The target was the DRBM domain of ribonuclease 3 from Spiroplasma citri.

Target sequence: DYKTELQEFLQAGDARTLEYKLIKESQPLEGNRVLYTVVAEIGGIRYGEGCGYTHKEAEQLAARDALQKLAT

Starting nanobody, numbered sequentially along the chain: QVQLQESGGGLVQPGGSLRLSCAASGDTSSINVVGWYRQAPGHQRELVAVKILETVELYTESVKGRFTISRDNARKMVYLQMNSLKPEDTAVYYCNARSLRIRGGRPEIDNYWGQGTQVTVSS

The predicted pose of the binder on its target:
């Protein structure tokens, strides 16, 4: 669970300031699916971005992206 | 402060395997990222593998499926299992450990490196 991993990664500092914000919804795609784009912000700064067909999926991918960027 | 010491390098034929070890000493309680980097003569040091906490692993494309990073926190060890070795894997391999935290939205990084261990894959 990438969201949980990111929160634990931050626990020594800014965990309380971790927010996930929906920034885009696509037009309906094939099969009437909507693609959501979410960013992970820490202290108001964007660290990760993810896309998914549910808010939760997009948030998980945003957290994964944030972990990758912070760790490399 | 954290000190890192690699071992396990050597000469191996193409297709062979090696396991690199990295022993950490000092206060490792805040280390949340471990990794392996390599540098061949005339090239920049490049990422090989990184492990974030217990679960997230990232690998450079040329080693995916052949190399595996692992960490034993009880023994303060980081490992790189290297299978199906190729001449292009020849390099000095460096262990890396990081203590990364965010304060006020800004990253604070303590970054520790080992001295390197030579891996030579020769036909």
């Amino acid at each position: 669970d990438y969201k949980t991993e990111l929160q634990e990664f931050l626990q020594a500092g800014d965990a309380r300031t971790l927010e996930y914000k929906l920034i885009k919804e696509s037009q309906p795609l094939e099969g009437n699916r909507v693609l959501y784009t979410v960013v992970a912000e820490i202290g108001g700064i964007r660290y990760g971005e993810g896309c998914g067909y549910t808010h939760k999926e997009a948030e998980q991918l945003a957290a994964r992206d944030a972990l990758q960027k912070l760790a490399t | 402060q954290v000190q890192l010491q690699e071992s396990g390098g050597g000469l191996v034929q193409p297709g062979g395997s090696l396991r690199l070890s990295c022993a950490a000493s000092g206060d490792t309680s805040s280390i949340n990222v471990v990794g392996w980097y390599r540098q061949a003569p005339g090239h920049q040091r490049e990422l090989v593998a990184v492990k974030i906490l217990e679960t997230v692993e990232l690998y450079t494309e040329s080693v995916k499926g052949r190399f595996t990073i692992s960490r034993d926190n009880a023994r303060k060890m980081v490992y790189l299992q290297m299978n199906s070795l190729k001449p292009e894997d020849t390099a000095v391999y460096y262990c890396n450990a990081r203590s990364l935290r965010i304060r006020g939205g800004r990253p604070e990084i303590d970054n520790y490196w080992g001295q390197g261990t030579q891996v030579t894959v020769s036909s």

All structures and binding effects described here were computed, and none was measured.

The first candidate combined V56F in CDR2 with I102W in CDR3 and was expected to be a stronger binder than the starting nanobody, which could not be reliably placed on the target. F56 lay against target Y2 and L67, and W102 against target L10, Q11, D14, I42, Y47 and L70. The larger rings plausibly covered more nonpolar surface, although their contributions could not be separated. This became the working design.

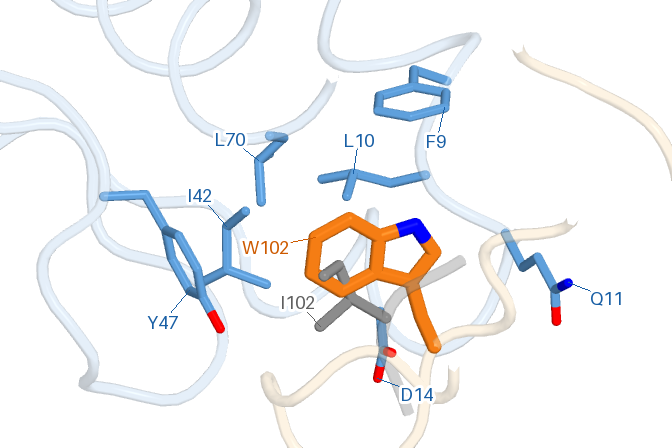
I102W near target L10, I42, Y47 and L70, with the old side chain gray, the new one orange and target residues blue. These views use one predicted model apiece and draw its polar contacts as dashes; the description keeps to bonds found in a majority of the models.

I52V, in CDR2, also gave a stronger predicted binder and was kept. Isoleucine had touched target F9, L67 and A71, whereas valine reached only F9. The contacts did not explain the gain, though a shorter side chain may have let its neighbors settle better.

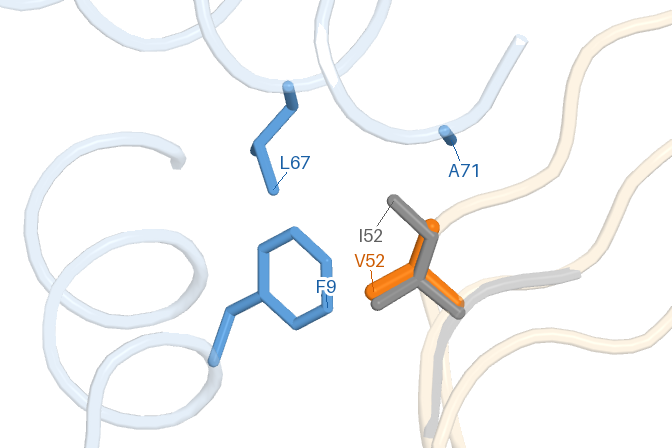
I52V beside target F9, L67 and A71.

With T55K in CDR2, the nanobody was expected to bind more strongly, and the mutation was carried forward. Threonine's hydrogen bond to target E5 gave way to a glancing contact, while binder W102 gained contact with target F9. A positive charge near this acidic stretch of helix may have helped.

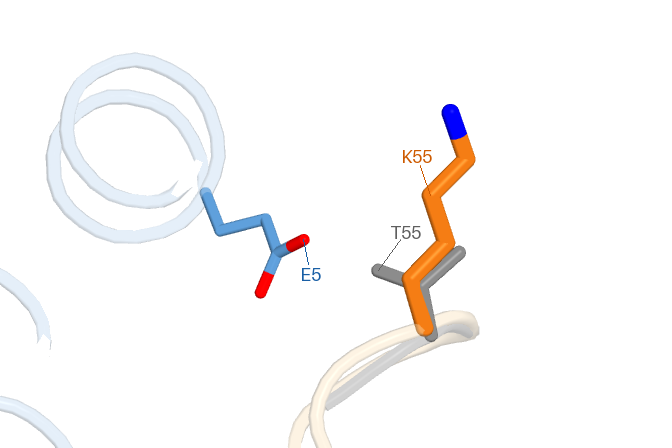
T55K beside target E5.

K55R left predicted binding essentially unchanged. Arginine formed a salt bridge with target E8, which lysine had not, and binder F56 reached target R64. An exposed ion pair may barely repay the cost of shedding water. The working design retained K55.

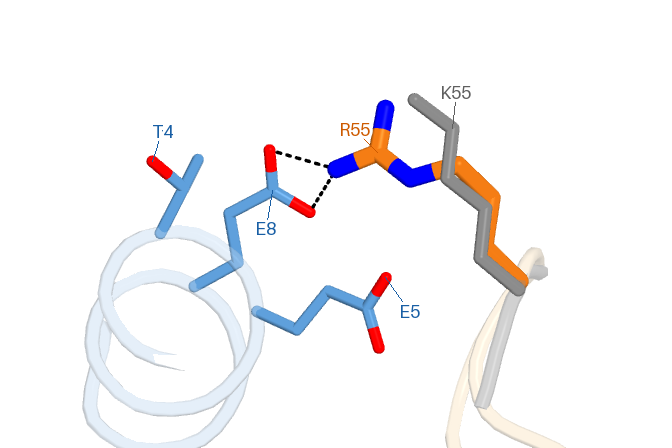
K55R with target T4, E5 and E8.

The candidate carrying V52R, with R103D and P107Y in CDR3, was expected to be a much weaker binder. It had no dependable binding position. Previously, V52 had rested on target F9, the R103 backbone had hydrogen-bonded to target D14, and P107 had grazed target Y47. A bulky charge against F9 or an acid near D14 could each have been responsible.

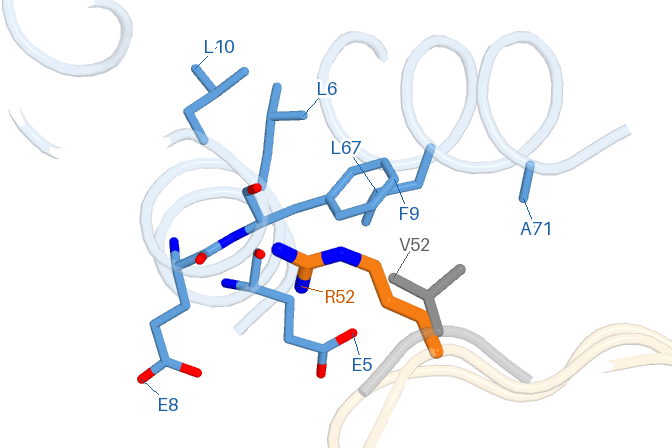
V52R, overlaid on the working design's pose, among target F9, L10, L67 and A71.

Pairing N32F in CDR1 with F56L likewise produced a far weaker predicted binder. F32 added target L70 to the existing F9 contact, but L56 kept only L67 of the target residues that phenylalanine had covered, losing Y2 and Q68. Binder V33 and V52 also left target F9, and V50 left target A71. New CDR3 contacts with target G13 and I42 apparently did not compensate.

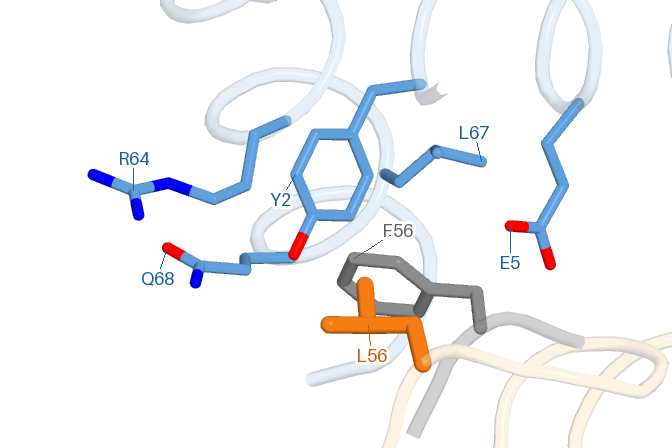
F56L near target Y2, L67 and Q68.

R98S, in CDR3, was expected to weaken binding. Arginine had lain against target T72, whereas serine made no lasting contact. Binder W102 also lost its hold on target F9, and R103 its backbone hydrogen bond to target D14, suggesting that the long side chain helped position the loop.

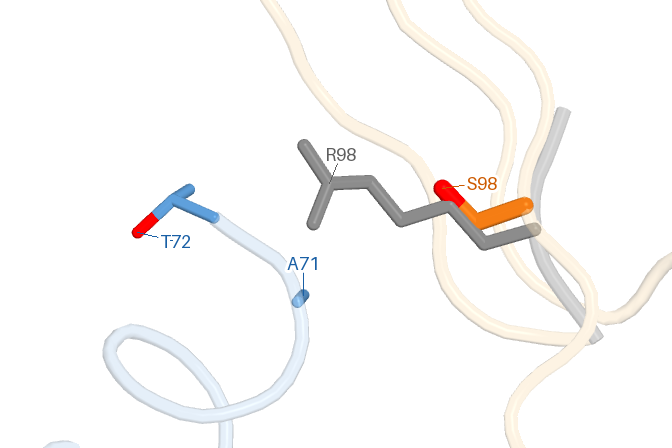
R98S beside target A71 and T72.

F56I alone made for a much weaker predicted binder. Phenylalanine had spanned target Y2, L67 and Q68, but with isoleucine the complex could not be modelled reliably. Hydrophobicity alone therefore seemed insufficient here, and the reach and flat face of the ring probably mattered.

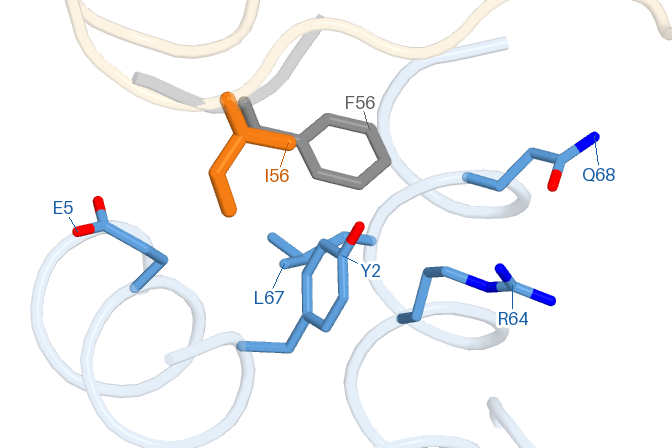
F56I near target Y2, L67 and Q68.

A candidate combining K55Y with the CDR3 mutations L100M and W102F was expected to bind about as well as the working design and was not adopted. Y55 met target D1, Y2 and E5, with a backbone hydrogen bond to E5. M100 preserved leucine's contacts with target F9 and L70. F102 kept most of tryptophan's contacts but lost target I42 and the hydrogen bond to the F9 backbone, and contacts with target A71 and T72 receded elsewhere. Gains and losses may have cancelled.

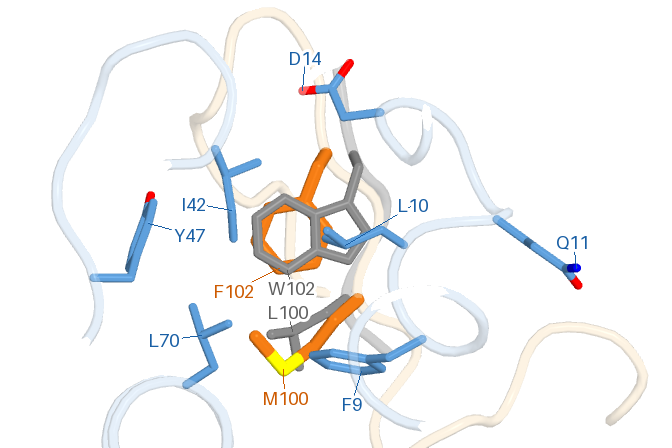
W102F and L100M near target F9, L10, I42 and L70.

Together, L53Y and F56W in CDR2 and R106K in CDR3 yielded a much weaker predicted binder. Y53 kept target F9 but lost E8, W56 kept target L67 and Q68 but lost Y2, and K106 stayed against target I45. Binder N32 and W102 left target F9, although K55 gained a salt bridge with target E8. The enlarged CDR2 residues may have fitted poorly, but no single mutation could be blamed.

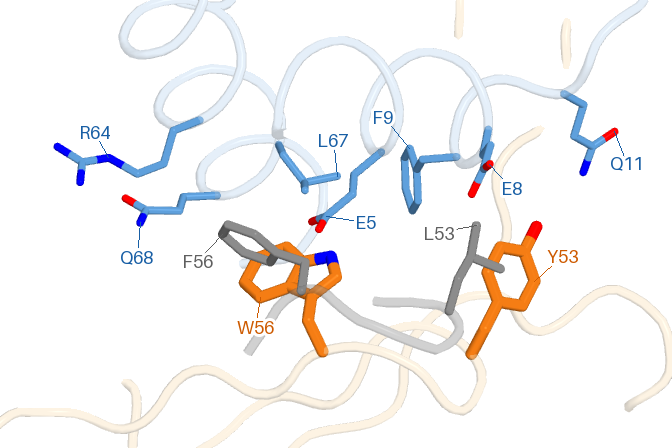
F56W and L53Y near target E8, F9, L67 and Q68.

For R101Y in CDR3, the prediction was a weaker binder. Arginine had only brushed target Q11, and tyrosine found no stable partner. Hydrogen bonds from binder W102 and R103 to target F9 and D14 disappeared, so the effect may have acted through loop shape.

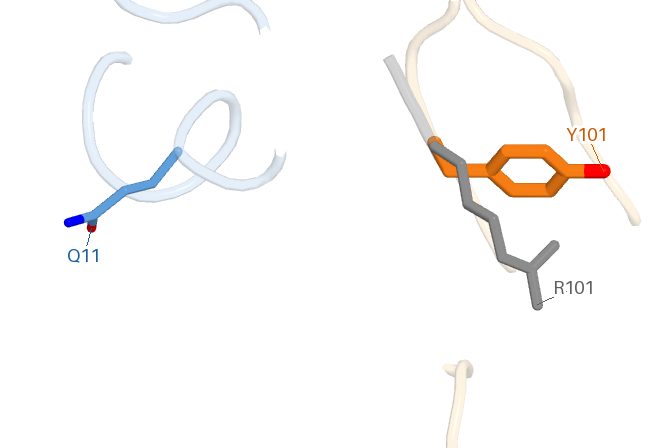
R101Y beside target Q11.

K55V and F56L, combined with G104S in CDR3, were expected to give a far weaker binder. No convincing complex emerged. The mutations removed the charge near target E5, the ring against target Y2, L67 and Q68, and a glycine whose backbone had bonded to target D14. The result was consistent with a need for F56 but did not isolate it.

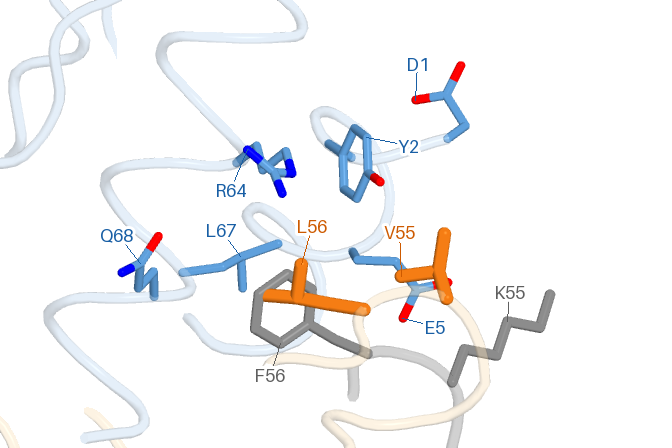
F56L and K55V near target Y2, E5, L67 and Q68.

The P107S candidate was also expected to be a much weaker binder. Proline had made only marginal contact with target Y47, and serine made none that persisted. Elsewhere, binder V33 left target A71, R98 left target T72, and W102 lost its hydrogen bond to target F9. Proline's rigidity may have held CDR3 in a suitable shape.

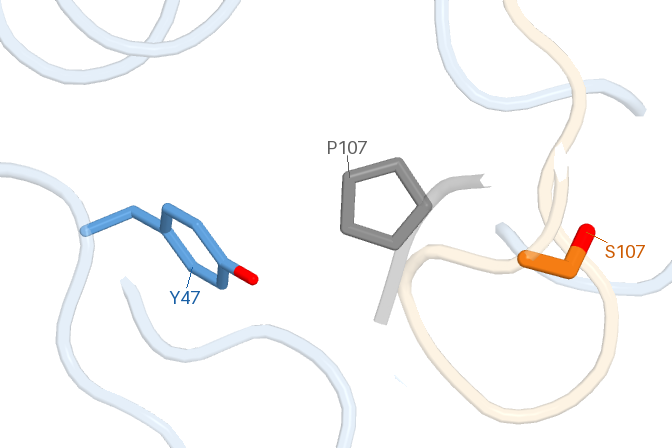
P107S beside target Y47.

W102I with R103Y made little difference to predicted binding, and the working design stood. Isoleucine gave up target F9 but retained L10, I42 and L70 and formed a backbone hydrogen bond with D14. Y103 exchanged its bond to target D14 for one to the A12 backbone and touched G13, while binder G104 lost its own bond to D14. The loop seemed to have more than one comparable way of meeting this surface.

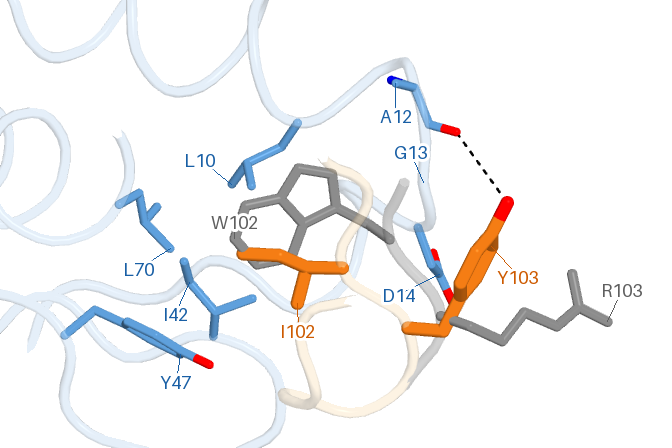
W102I and R103Y near target L10, A12, G13, D14 and I42.

Shortening the side chain at 52 further, with V52A, gave a weaker predicted binder. Alanine still touched target F9, although binder W102 lost its hydrogen bond to that residue. Since valine had also outperformed isoleucine, the site appeared to prefer an intermediate size.

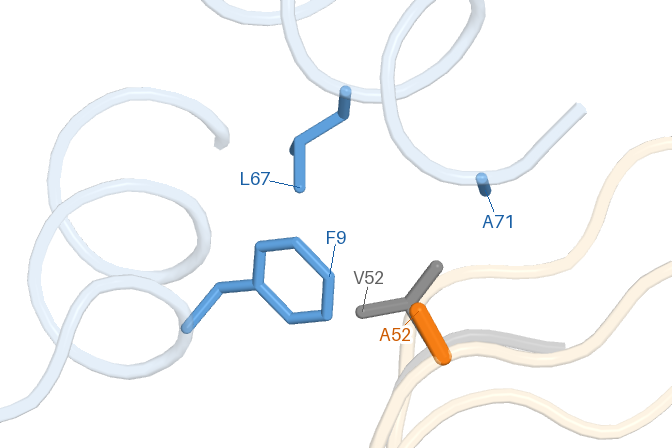
V52A beside target F9, L67 and A71.

W102L was expected to bind neither more strongly nor more weakly, and was set aside. Leucine lost target F9, including the hydrogen bond, but kept L10, D14, I42 and L70 and added Y47. Contacts with target I45 and T72 lapsed elsewhere. This patch appeared to need hydrophobic bulk rather than tryptophan specifically.

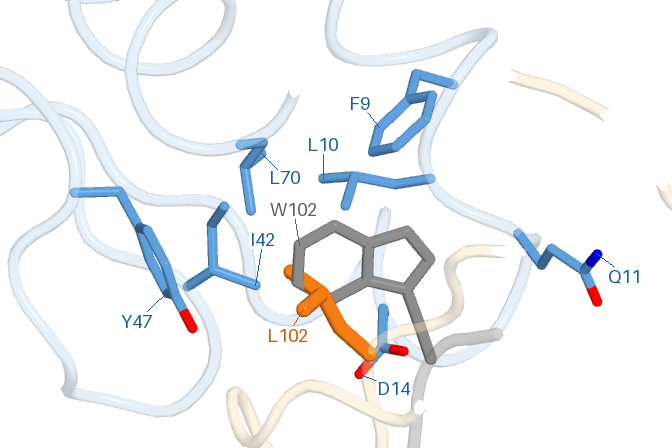
W102L near target L10, I42, Y47 and L70.

The candidate with L58F in CDR2 and G105S and R106Y in CDR3 was expected to be a much stronger binder and became the working design. F58 added target R64 to leucine's contact with Q68, and binder F56 also reached R64. S105 kept the backbone hydrogen bond to target Y47, added one to the G43 backbone, and nestled against G43 and I45. Y106 replaced arginine against target I45. Binder W102 left target F9 and formed backbone hydrogen bonds with target A12 and D14. Broader aromatic contact and a better-anchored loop may both have contributed, but the mutations were not tried separately.

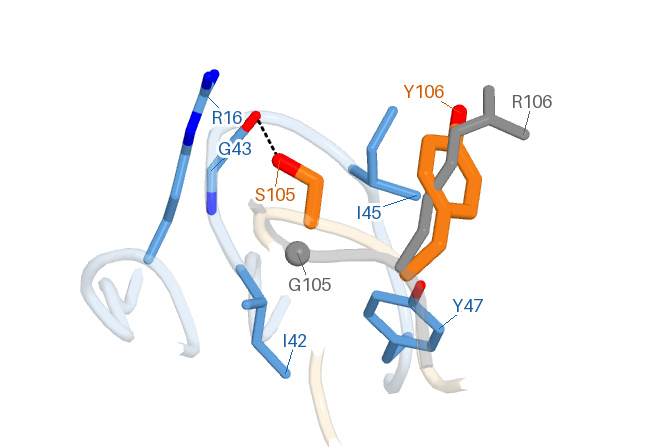
G105S and R106Y near target G43, I45 and Y47.

The best design overall carried I52V, T55K, V56F, L58F, I102W, G105S and R106Y. It had a confidently modelled interface and was expected to be a far stronger binder than the starting nanobody.

Final sequence: QVQLQESGGGLVQPGGSLRLSCAASGDTSSINVVGWYRQAPGHQRELVAVKVLEKFEFYTESVKGRFTISRDNARKMVYLQMNSLKPEDTAVYYCNARSLRWRGSYPEIDNYWGQGTQVTVSS

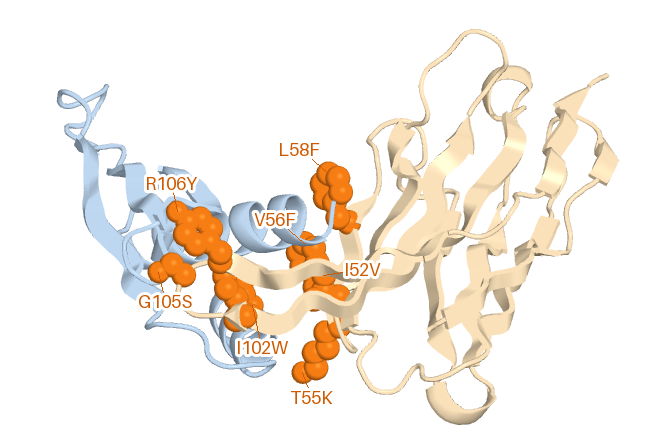
The final complex, with the target pale blue, the binder pale orange and side chains that differ from the start as orange spheres.

The predictions favored a binder that covered three neighboring target surfaces. At target Y2, R64, L67 and Q68, they favored phenylalanine at binder 56, accompanied in the best design by F58. Around target F9, they favored valine at 52, flanked by N32, V33, L53 and L100. The patch formed by target L10, I42 and L70 accepted tryptophan or leucine at 102, with nearby CDR3 residues hydrogen-bonding to the target backbone and Y106 resting on target I45. At the periphery, lysine or arginine suited position 55 near target E5 and E8, and R98 was preferred to serine against target T72. The predictions argued against replacing F56, making residue 52 larger or smaller, or giving up R101 or P107, whose slight direct contacts understated their apparent importance.